Student: The target is a cytoplasmic protein from Anaerococcus: MDLIEIHRNSFANKKILKQAKKCGCFYCCRIFCTEEITMRIEDEPDSTALYPYCFVDSVIAESKSFILSKELLEKMHEIYF

The starting design is a 77-residue minibinder: NELAKRARKLFVEVIKIAAKNPKLMDKLLKAQKYFRRFLIGENEEILEEFLSKKIESVEDAEKAIDEIIEKYEKLNQ

The predicted pose of the binder on its target:
């Protein structure tokens, strides 16, 4: 799974996040539990999660298709921020 | 797209400042949704106008939020 696909999963990700225990914010570069998500914005086909501490729509769920790591989040931060 | 990247970076500053006032949270969430639409659509004129703003106070952030909402709602009437 390439970075473009991973980044696409930072939007409209309610279903994806329900299937994951861990996720990461690529603005703050922090890994956290999906249970900590409290705020979402309306999107299509479902909602987009916000990082509970900075409110940025930069949350990606863990997946078998890639390694969720601080290094990945830092790389994504550089590309998208 | 460097324009979108710079615009998103400035919008994160709006988020951080506006979140200091809980009364702005509902408007911030709406503006965040609408701003995403401008990023996806690559609305260059809107993004360039947004980038011209200085966001230093809660009042600056609220004004930016209100303008994003107004522009989106006018375009999607």
């Amino acid at each position: 799974m390439d970075l473009i696909e991973i980044h696409r999963n930072s939007f409209a990700n309610k279903k994806i996040l329900k299937q994951a225990k861990k996720c990461g914010c690529f603005y703050c570069c922090r890994i956290f539990c999906t249970e900590e998500i409290t705020m979402r914005i309306e999107d299509e086909p479902d909602s987009t999660a916000l990082y509970p501490y900075c409110f940025v729509d930069s949350v990606i769920a863990e997946s078998k298709s890639f390694i969720l790591s601080k290094e990945l989040l830092e790389k994504m931060h550089e590309i998208y921020f | 797209n460097e324009l979108a990247k710079r615009a998103r970076k400035l919008f994160v500053e709006v988020i951080k400042i506006a979140a200091k006032n809980p009364k702005l949270m509902d408007k911030l969430l709406k503006a965040q949704k609408y701003f995403r639409r401008f990023l996806i659509g690559e609305n260059e004129e809107i993004l360039e106008e947004f980038l011209s703003k200085k966001i230093e106070s809660v009042e600056d952030a609220e004004k930016a939020i209100d303008e994003i909402i107004e522009k989106y709602e006018k375009l999607n009437q």

Where do they meet?

Tutor: Mostly on target loops, which offer hydrophobic F11, Y27, M39, I41, F55, V56 and F81 alongside acidic E42, D43 and D57. Binder helix 1 lies against target Y27, F55, V56 and the end of the chain, while helix 2 reaches target F11 and I41 through D43. All structures and binding outcomes here are computed, not measured. Each step makes swaps in the best design so far, the baseline.

Student: In helix 2, binder R37 forms a salt bridge with target D43. Which way is R37Y predicted to shift affinity?

Tutor: Downward; affinity likely drops. The tyrosine finds no lasting contact in this design, so probably nothing makes up for the lost charge pair. The start remains the baseline.

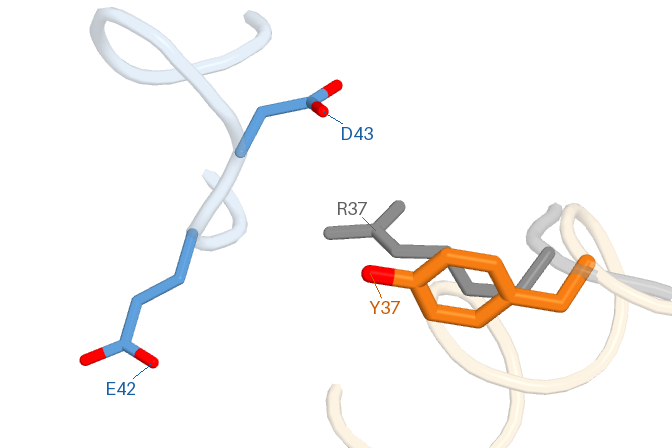
R37Y near target E42 and D43, with the old side chain gray, the new one orange and target residues blue. Throughout, dashed lines are the polar contacts of just the one model drawn; the discussion ignores those that don't recur across predictions.

Student: Binder K9 grazes target F81, V12 rests on target Y27, V56 and F81, and R36 lies against target F11 while pairing with D43. Is modelled binding gained or reduced with K9V/V12I/R36M?

Tutor: Greatly reduced, and no reliable complex emerges. Methionine cannot keep arginine's salt bridge, and isoleucine may crowd its neighbours, but these effects can't be separated.

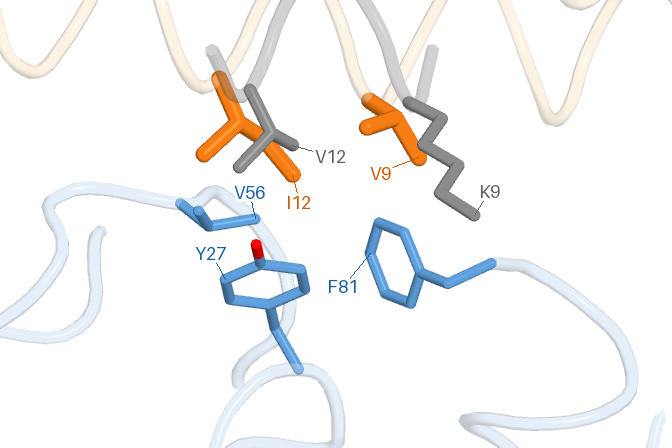
V12I and K9V beside target Y27, V56 and F81.

Student: In helix 2, binder L29 touches target I41, while I40 has no stable partner. What affinity change is expected for L29K/I40E?

Tutor: An increase, so this becomes the baseline. K29 still meets target I41, and E40 brushes target F11. Binder R36 gains a salt bridge to target D57, as R8 leaves that residue to lie against target Y80 and hydrogen-bond to its backbone. Binder K33 loses its salt bridge to target E42. The rearrangement may explain the gain, though neither swap can take sole credit.

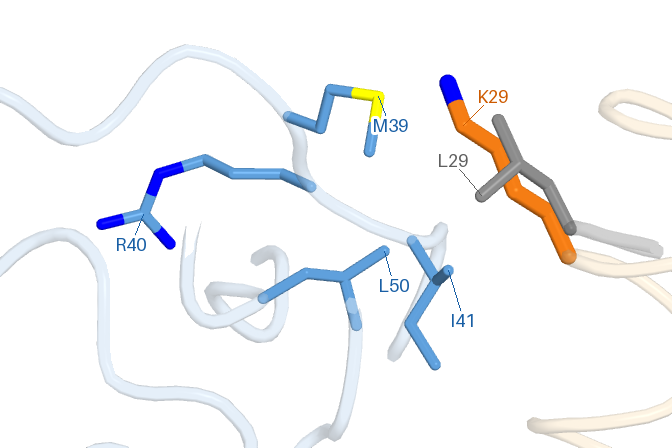
L29K beside target M39, R40, I41 and L50.

Student: Binder K5 hydrogen-bonds to the target E78 backbone and lies along I79, Y80 and F81. Binder V12 sits among target Y27, V56 and F81. Following K5M/V12Q, how does binding compare with the baseline?

Tutor: It is predicted to be worse. The binder sits differently, with M5 on target E42 and Q12 on target I41. Losing a hydrogen bond while putting a polar group in a hydrophobic patch may dislodge helix 1.

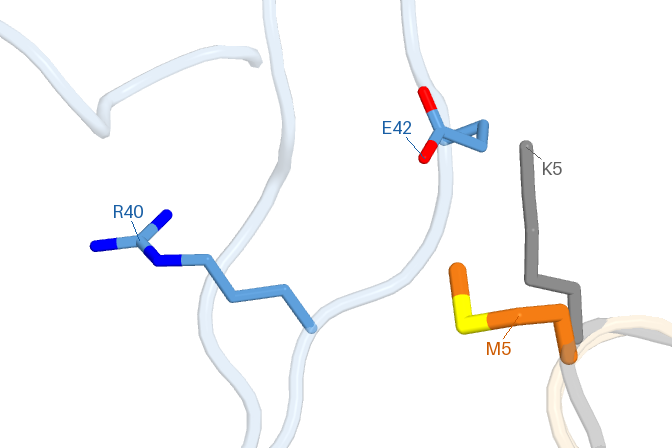
K5M near target R40 and E42, with the old binder laid onto the new pose.

Student: Besides K5's bond to target E78, binder K16 hydrogen-bonds to target Y27, and Q32 to the target F55 backbone. In which direction should K5M/K16W/Q32N move affinity?

Tutor: Sharply downward in the prediction, with no dependable placement. Methionine cannot donate lysine's hydrogen bond, tryptophan is bulky, and asparagine may not reach as far as needed. Any of these could contribute.

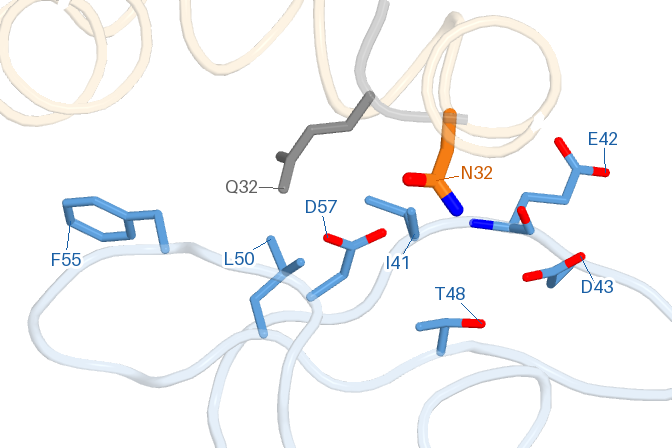
Q32N near target I41, F55 and D57, with the variant laid onto the earlier pose.

Student: Binder R36 now lies on target F11 and pairs with both D43 and D57. Is binding gained or reduced with R36V?

Tutor: Predicted binding is heavily reduced, and this one swap leaves the docking uncertain. Arginine probably does two jobs, covering the aromatic ring and carrying positive charge to the aspartates. Short, neutral valine suits neither.

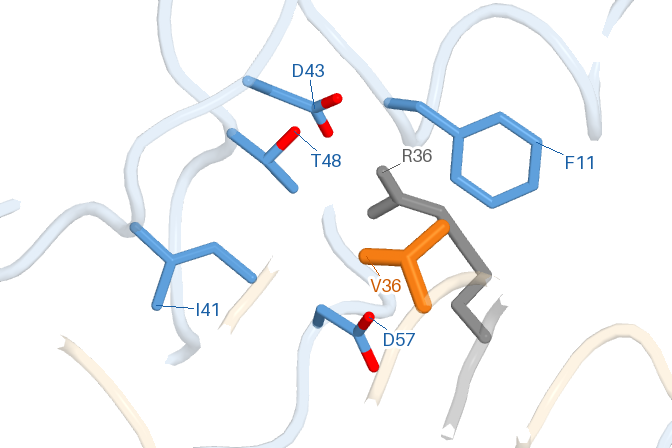
R36V near target F11, D43 and D57, with the variant laid onto the earlier pose.

Student: Binder R8 bonds to the target Y80 backbone and rests against Y80 and F81. K9 only skims target F81, and K33 target I41 and E42. What is the expected affinity change for R8L/K9M/K33M?

Tutor: A large decrease, without a trustworthy complex. Removing three positive charges against an acidic site is a plausible cause, as is losing R8's hydrogen bond.

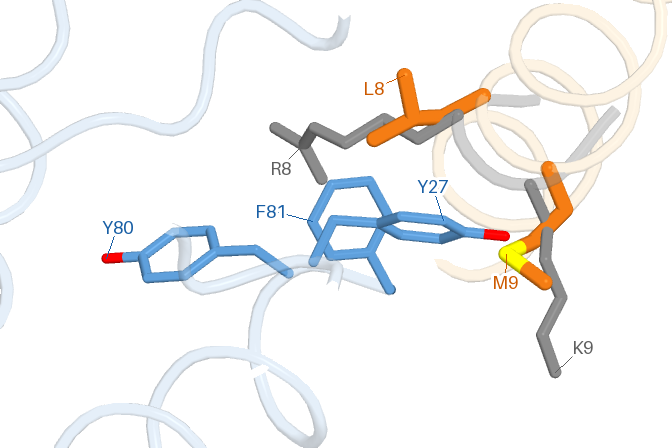
R8L and K9M beside target Y27, Y80 and F81.

Student: R8I/K29R changes that same arginine and the binder lysine on target I41. How does it compare with the baseline?

Tutor: It is predicted to bind far worse, and its position is unresolved. K29R preserves charge, whereas isoleucine's side chain cannot bond to the target backbone. That makes R8I a suspect, though the larger group at 29 may also hurt.

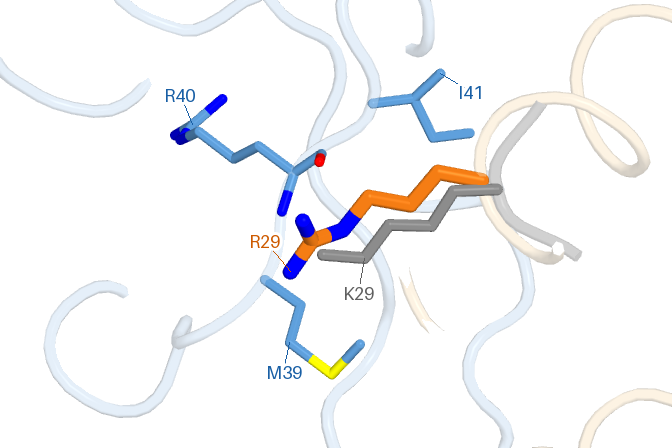
K29R beside target M39, R40 and I41.

Student: With binder K29 still against target I41, which way does K29Y alone shift predicted affinity?

Tutor: Steeply downward. Y29 touches target I41 and also L50, but binder M25 loses target M39. The ring may displace the neighbouring part of helix 2, so an added contact need not be an improvement.

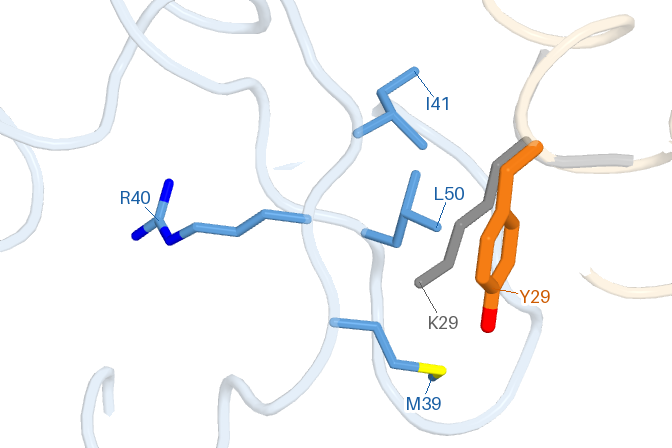
K29Y beside target M39, R40, I41 and L50.

Student: Binder E13 has only a glancing contact with target Y27, as K33 does with target I41 and E42. Is modelled binding gained or reduced with E13M/K33N?

Tutor: Much reduced, with no convincing bound arrangement. Such light contacts don't explain so large a loss, although positive charge near target E42 may matter.

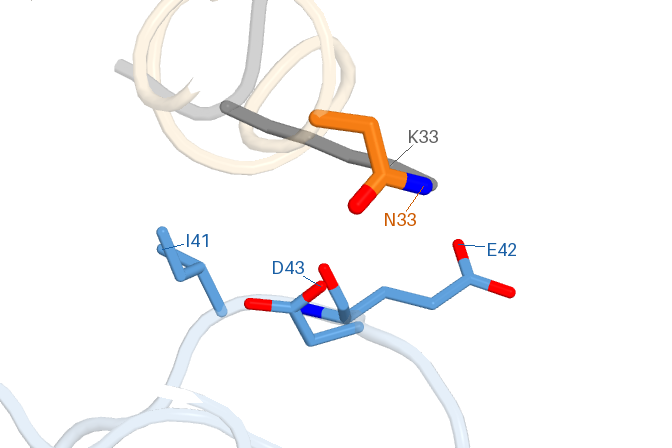
K33N near target I41, E42 and D43, with the variant laid onto the earlier pose.

Student: Binder I65, in helix 4, makes no consistent target contact. What affinity change is expected for I65M?

Tutor: An increase, and M65 joins K29 and E40 in the baseline. It has no target partner either, but binder Q32 now meets target D57 and bonds to its backbone, and K33 settles against target I41. Binder K16 loses its hydrogen bond to target Y27. Methionine may act indirectly, adjusting how the binder's helices fit together.

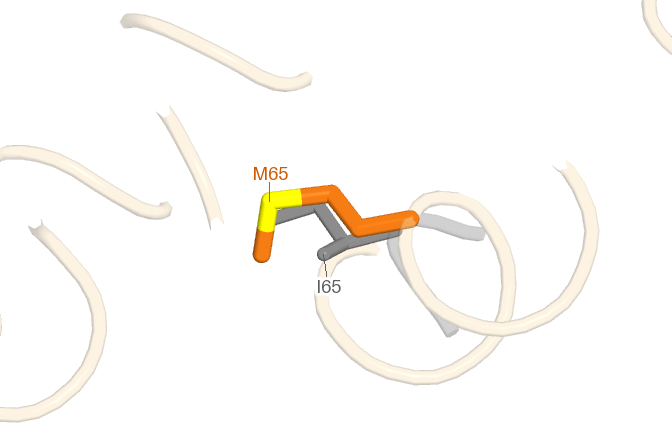
I65M, with no target residue close enough to be drawn.

Student: Back to binder K29, on target I41. Following K29A, how does binding compare with the new baseline?

Tutor: It is computed to be far worse. Alanine still touches target I41, and binder M25 gains target F55, but K33 loses target I41. Lysine's long, slender chain may seat helix 2 in a way that neither a methyl group nor a ring does.

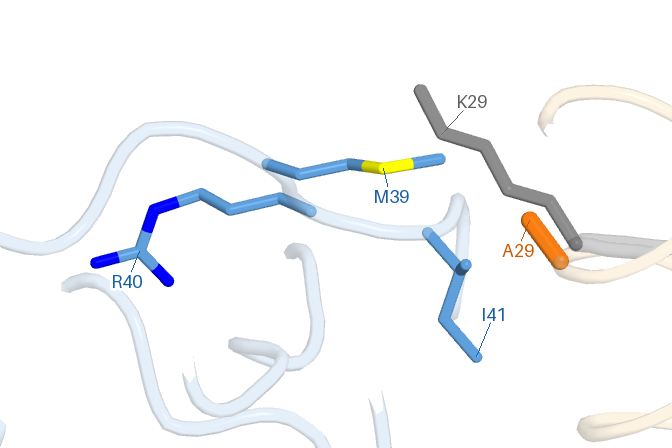
K29A beside target M39, R40 and I41.

Student: Binder V12 nestles among target Y27, V56 and F81. Which way is V12A predicted to move affinity?

Tutor: Neither way; affinity is likely about unchanged, and the baseline keeps valine. Alanine retains the same partners, while binder E13 gains a hydrogen bond to target Y27, and M25 and L28 reach target F55. These additions may offset the smaller hydrophobic surface.

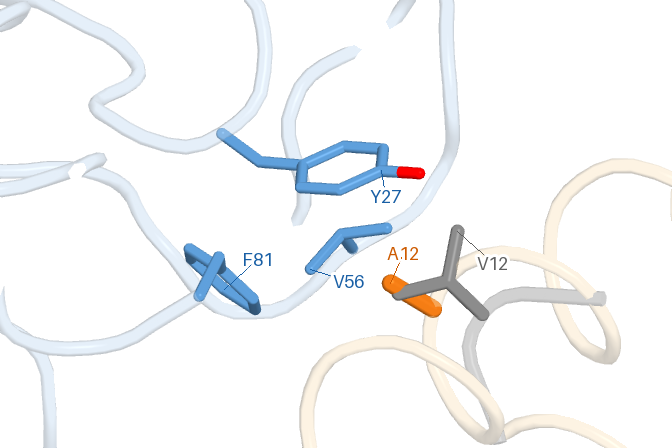
V12A beside target Y27, V56 and F81.

Student: Binder R8 holds target Y80 and F81, and R37 pairs with target D43. Is binding gained or reduced with R8E/R37E?

Tutor: Strongly reduced in the prediction, with no clear docking position. Both swaps reverse a charge, so repulsion from the acidic site probably compounds the loss of the arginines' bonds.

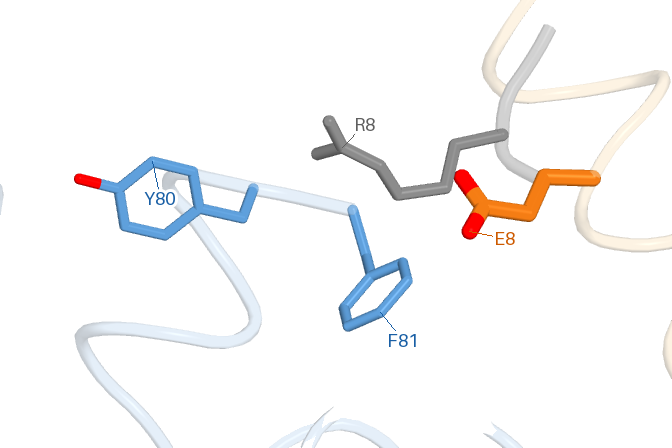
R8E beside target Y80 and F81.

Student: Binder Q32 bonds to the backbones of target F55 and D57 and, like K29, touches target I41. M65 lies off the interface. What affinity change is expected for K29L/Q32L/M65I?

Tutor: A large decrease. L29 touches target M39 and I41, and L32 target I41 and L50, but glutamine's hydrogen bonds are gone. Binder K33 also loses target I41 and its bond to the E42 backbone. Hydrophobic contact seems a poor substitute, though undoing two earlier swaps clouds the cause.

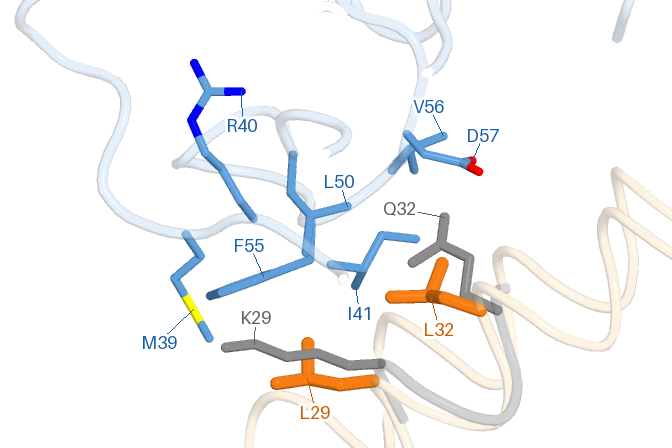
Q32L and K29L near target M39, I41, L50, F55 and D57.

Student: Binder M25 rests on target M39, K33 meets target I41 and the E42 backbone, and R36 currently engages target F11 and D57. How does M25N/K33R/R36Y compare with the baseline?

Tutor: It is predicted to bind much worse, and no placement is credible. Tyrosine cannot form R36's salt bridge, which fits the valine result, but the other swaps may add to the damage.

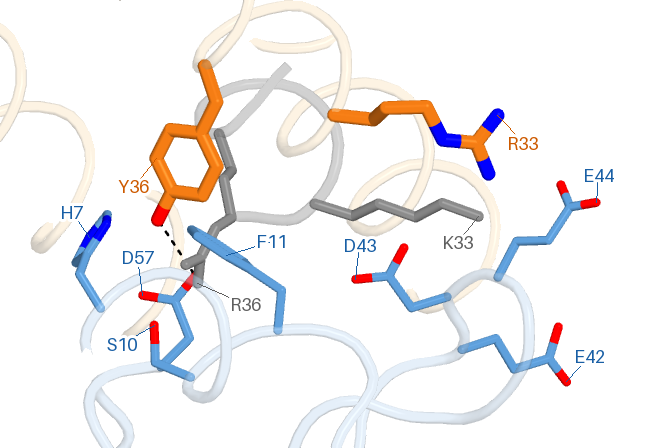
R36Y and K33R near target F11, E42, D43 and D57.

Student: V12I/R36Y alters that arginine and the binder valine facing target Y27, V56 and F81. In which direction does predicted affinity go?

Tutor: Far downward, again without a reliable complex. Every variant lacking R36 behaves this way, so its loss is the likelier cause. Isoleucine's own effect at 12 remains unknown.

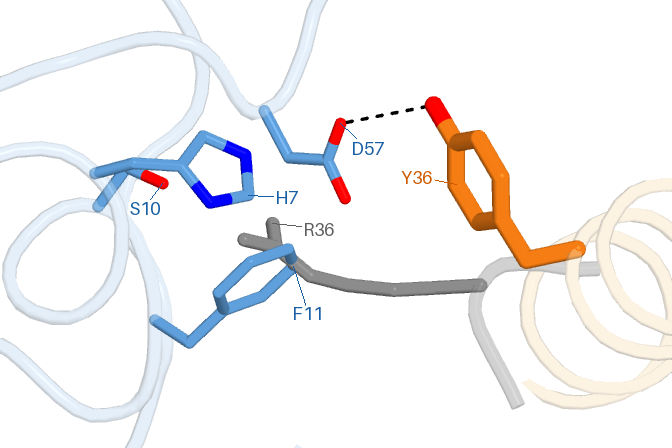
R36Y beside target H7, S10, F11 and D57.

Student: Binder A19 in helix 1 touches target F55. In helix 2, R37 pairs with target D43, and F38 has no regular target contact. Is binding gained or reduced with A19S/R37Y/F38L?

Tutor: Gained, in the prediction, and all three swaps are kept. S19 stays against target F55, Y37 hydrogen-bonds to target D43, and L38 remains off the interface. R37Y alone hurts the starting design, where tyrosine finds no partner. The accompanying or earlier swaps may position it better, but no single swap can be credited.

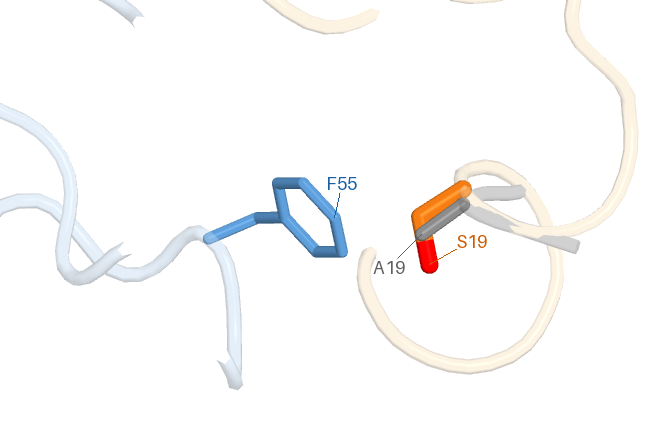
A19S beside target F55.

Student: Which design comes out best overall?

Tutor: The one carrying A19S/L29K/R37Y/F38L/I40E/I65M. It is predicted to bind far better than the start, with a confidently modelled interface: NELAKRARKLFVEVIKIASKNPKLMDKLKKAQKYFRYLLEGENEEILEEFLSKKIESVEDAEKAMDEIIEKYEKLNQ

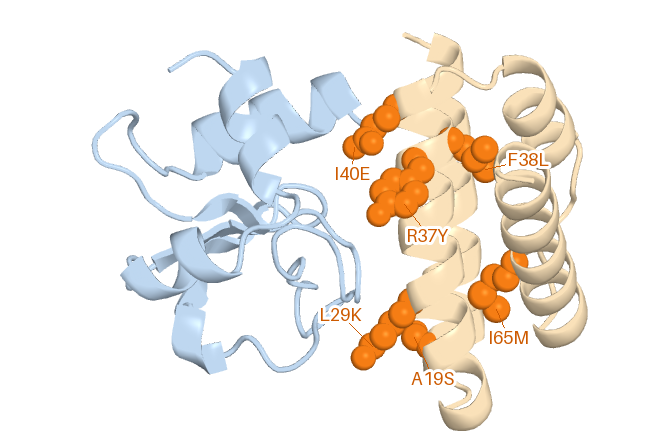
The final complex, with the target pale blue, the binder pale orange and side chains that differ from the start as orange spheres.

Student: So what does this target want from a binder?

Tutor: The predictions favor long, positive or polar side chains that lie across hydrophobic residues and bond to nearby acids or backbone. The clearest case is binder R36, against target F11, D43 and D57. At binder 29, lysine on target I41 does much better than alanine or tyrosine.

Evidence from combined swaps also supports binder K5 and R8 at target E78 through F81, Q32 at the target F55 and D57 backbone, and K33 at target I41 and E42. Binder 12 suits a small hydrophobic residue, valine or alanine, while neighbouring I15 covers target F55 and V56. Methionine at binder 65 helps from outside the interface, and tyrosine at 37 appears to depend on its surroundings.

The predictions disfavor replacing R36, removing or reversing several positive charges facing the site, and trading bonds to the target backbone for hydrophobic contact alone.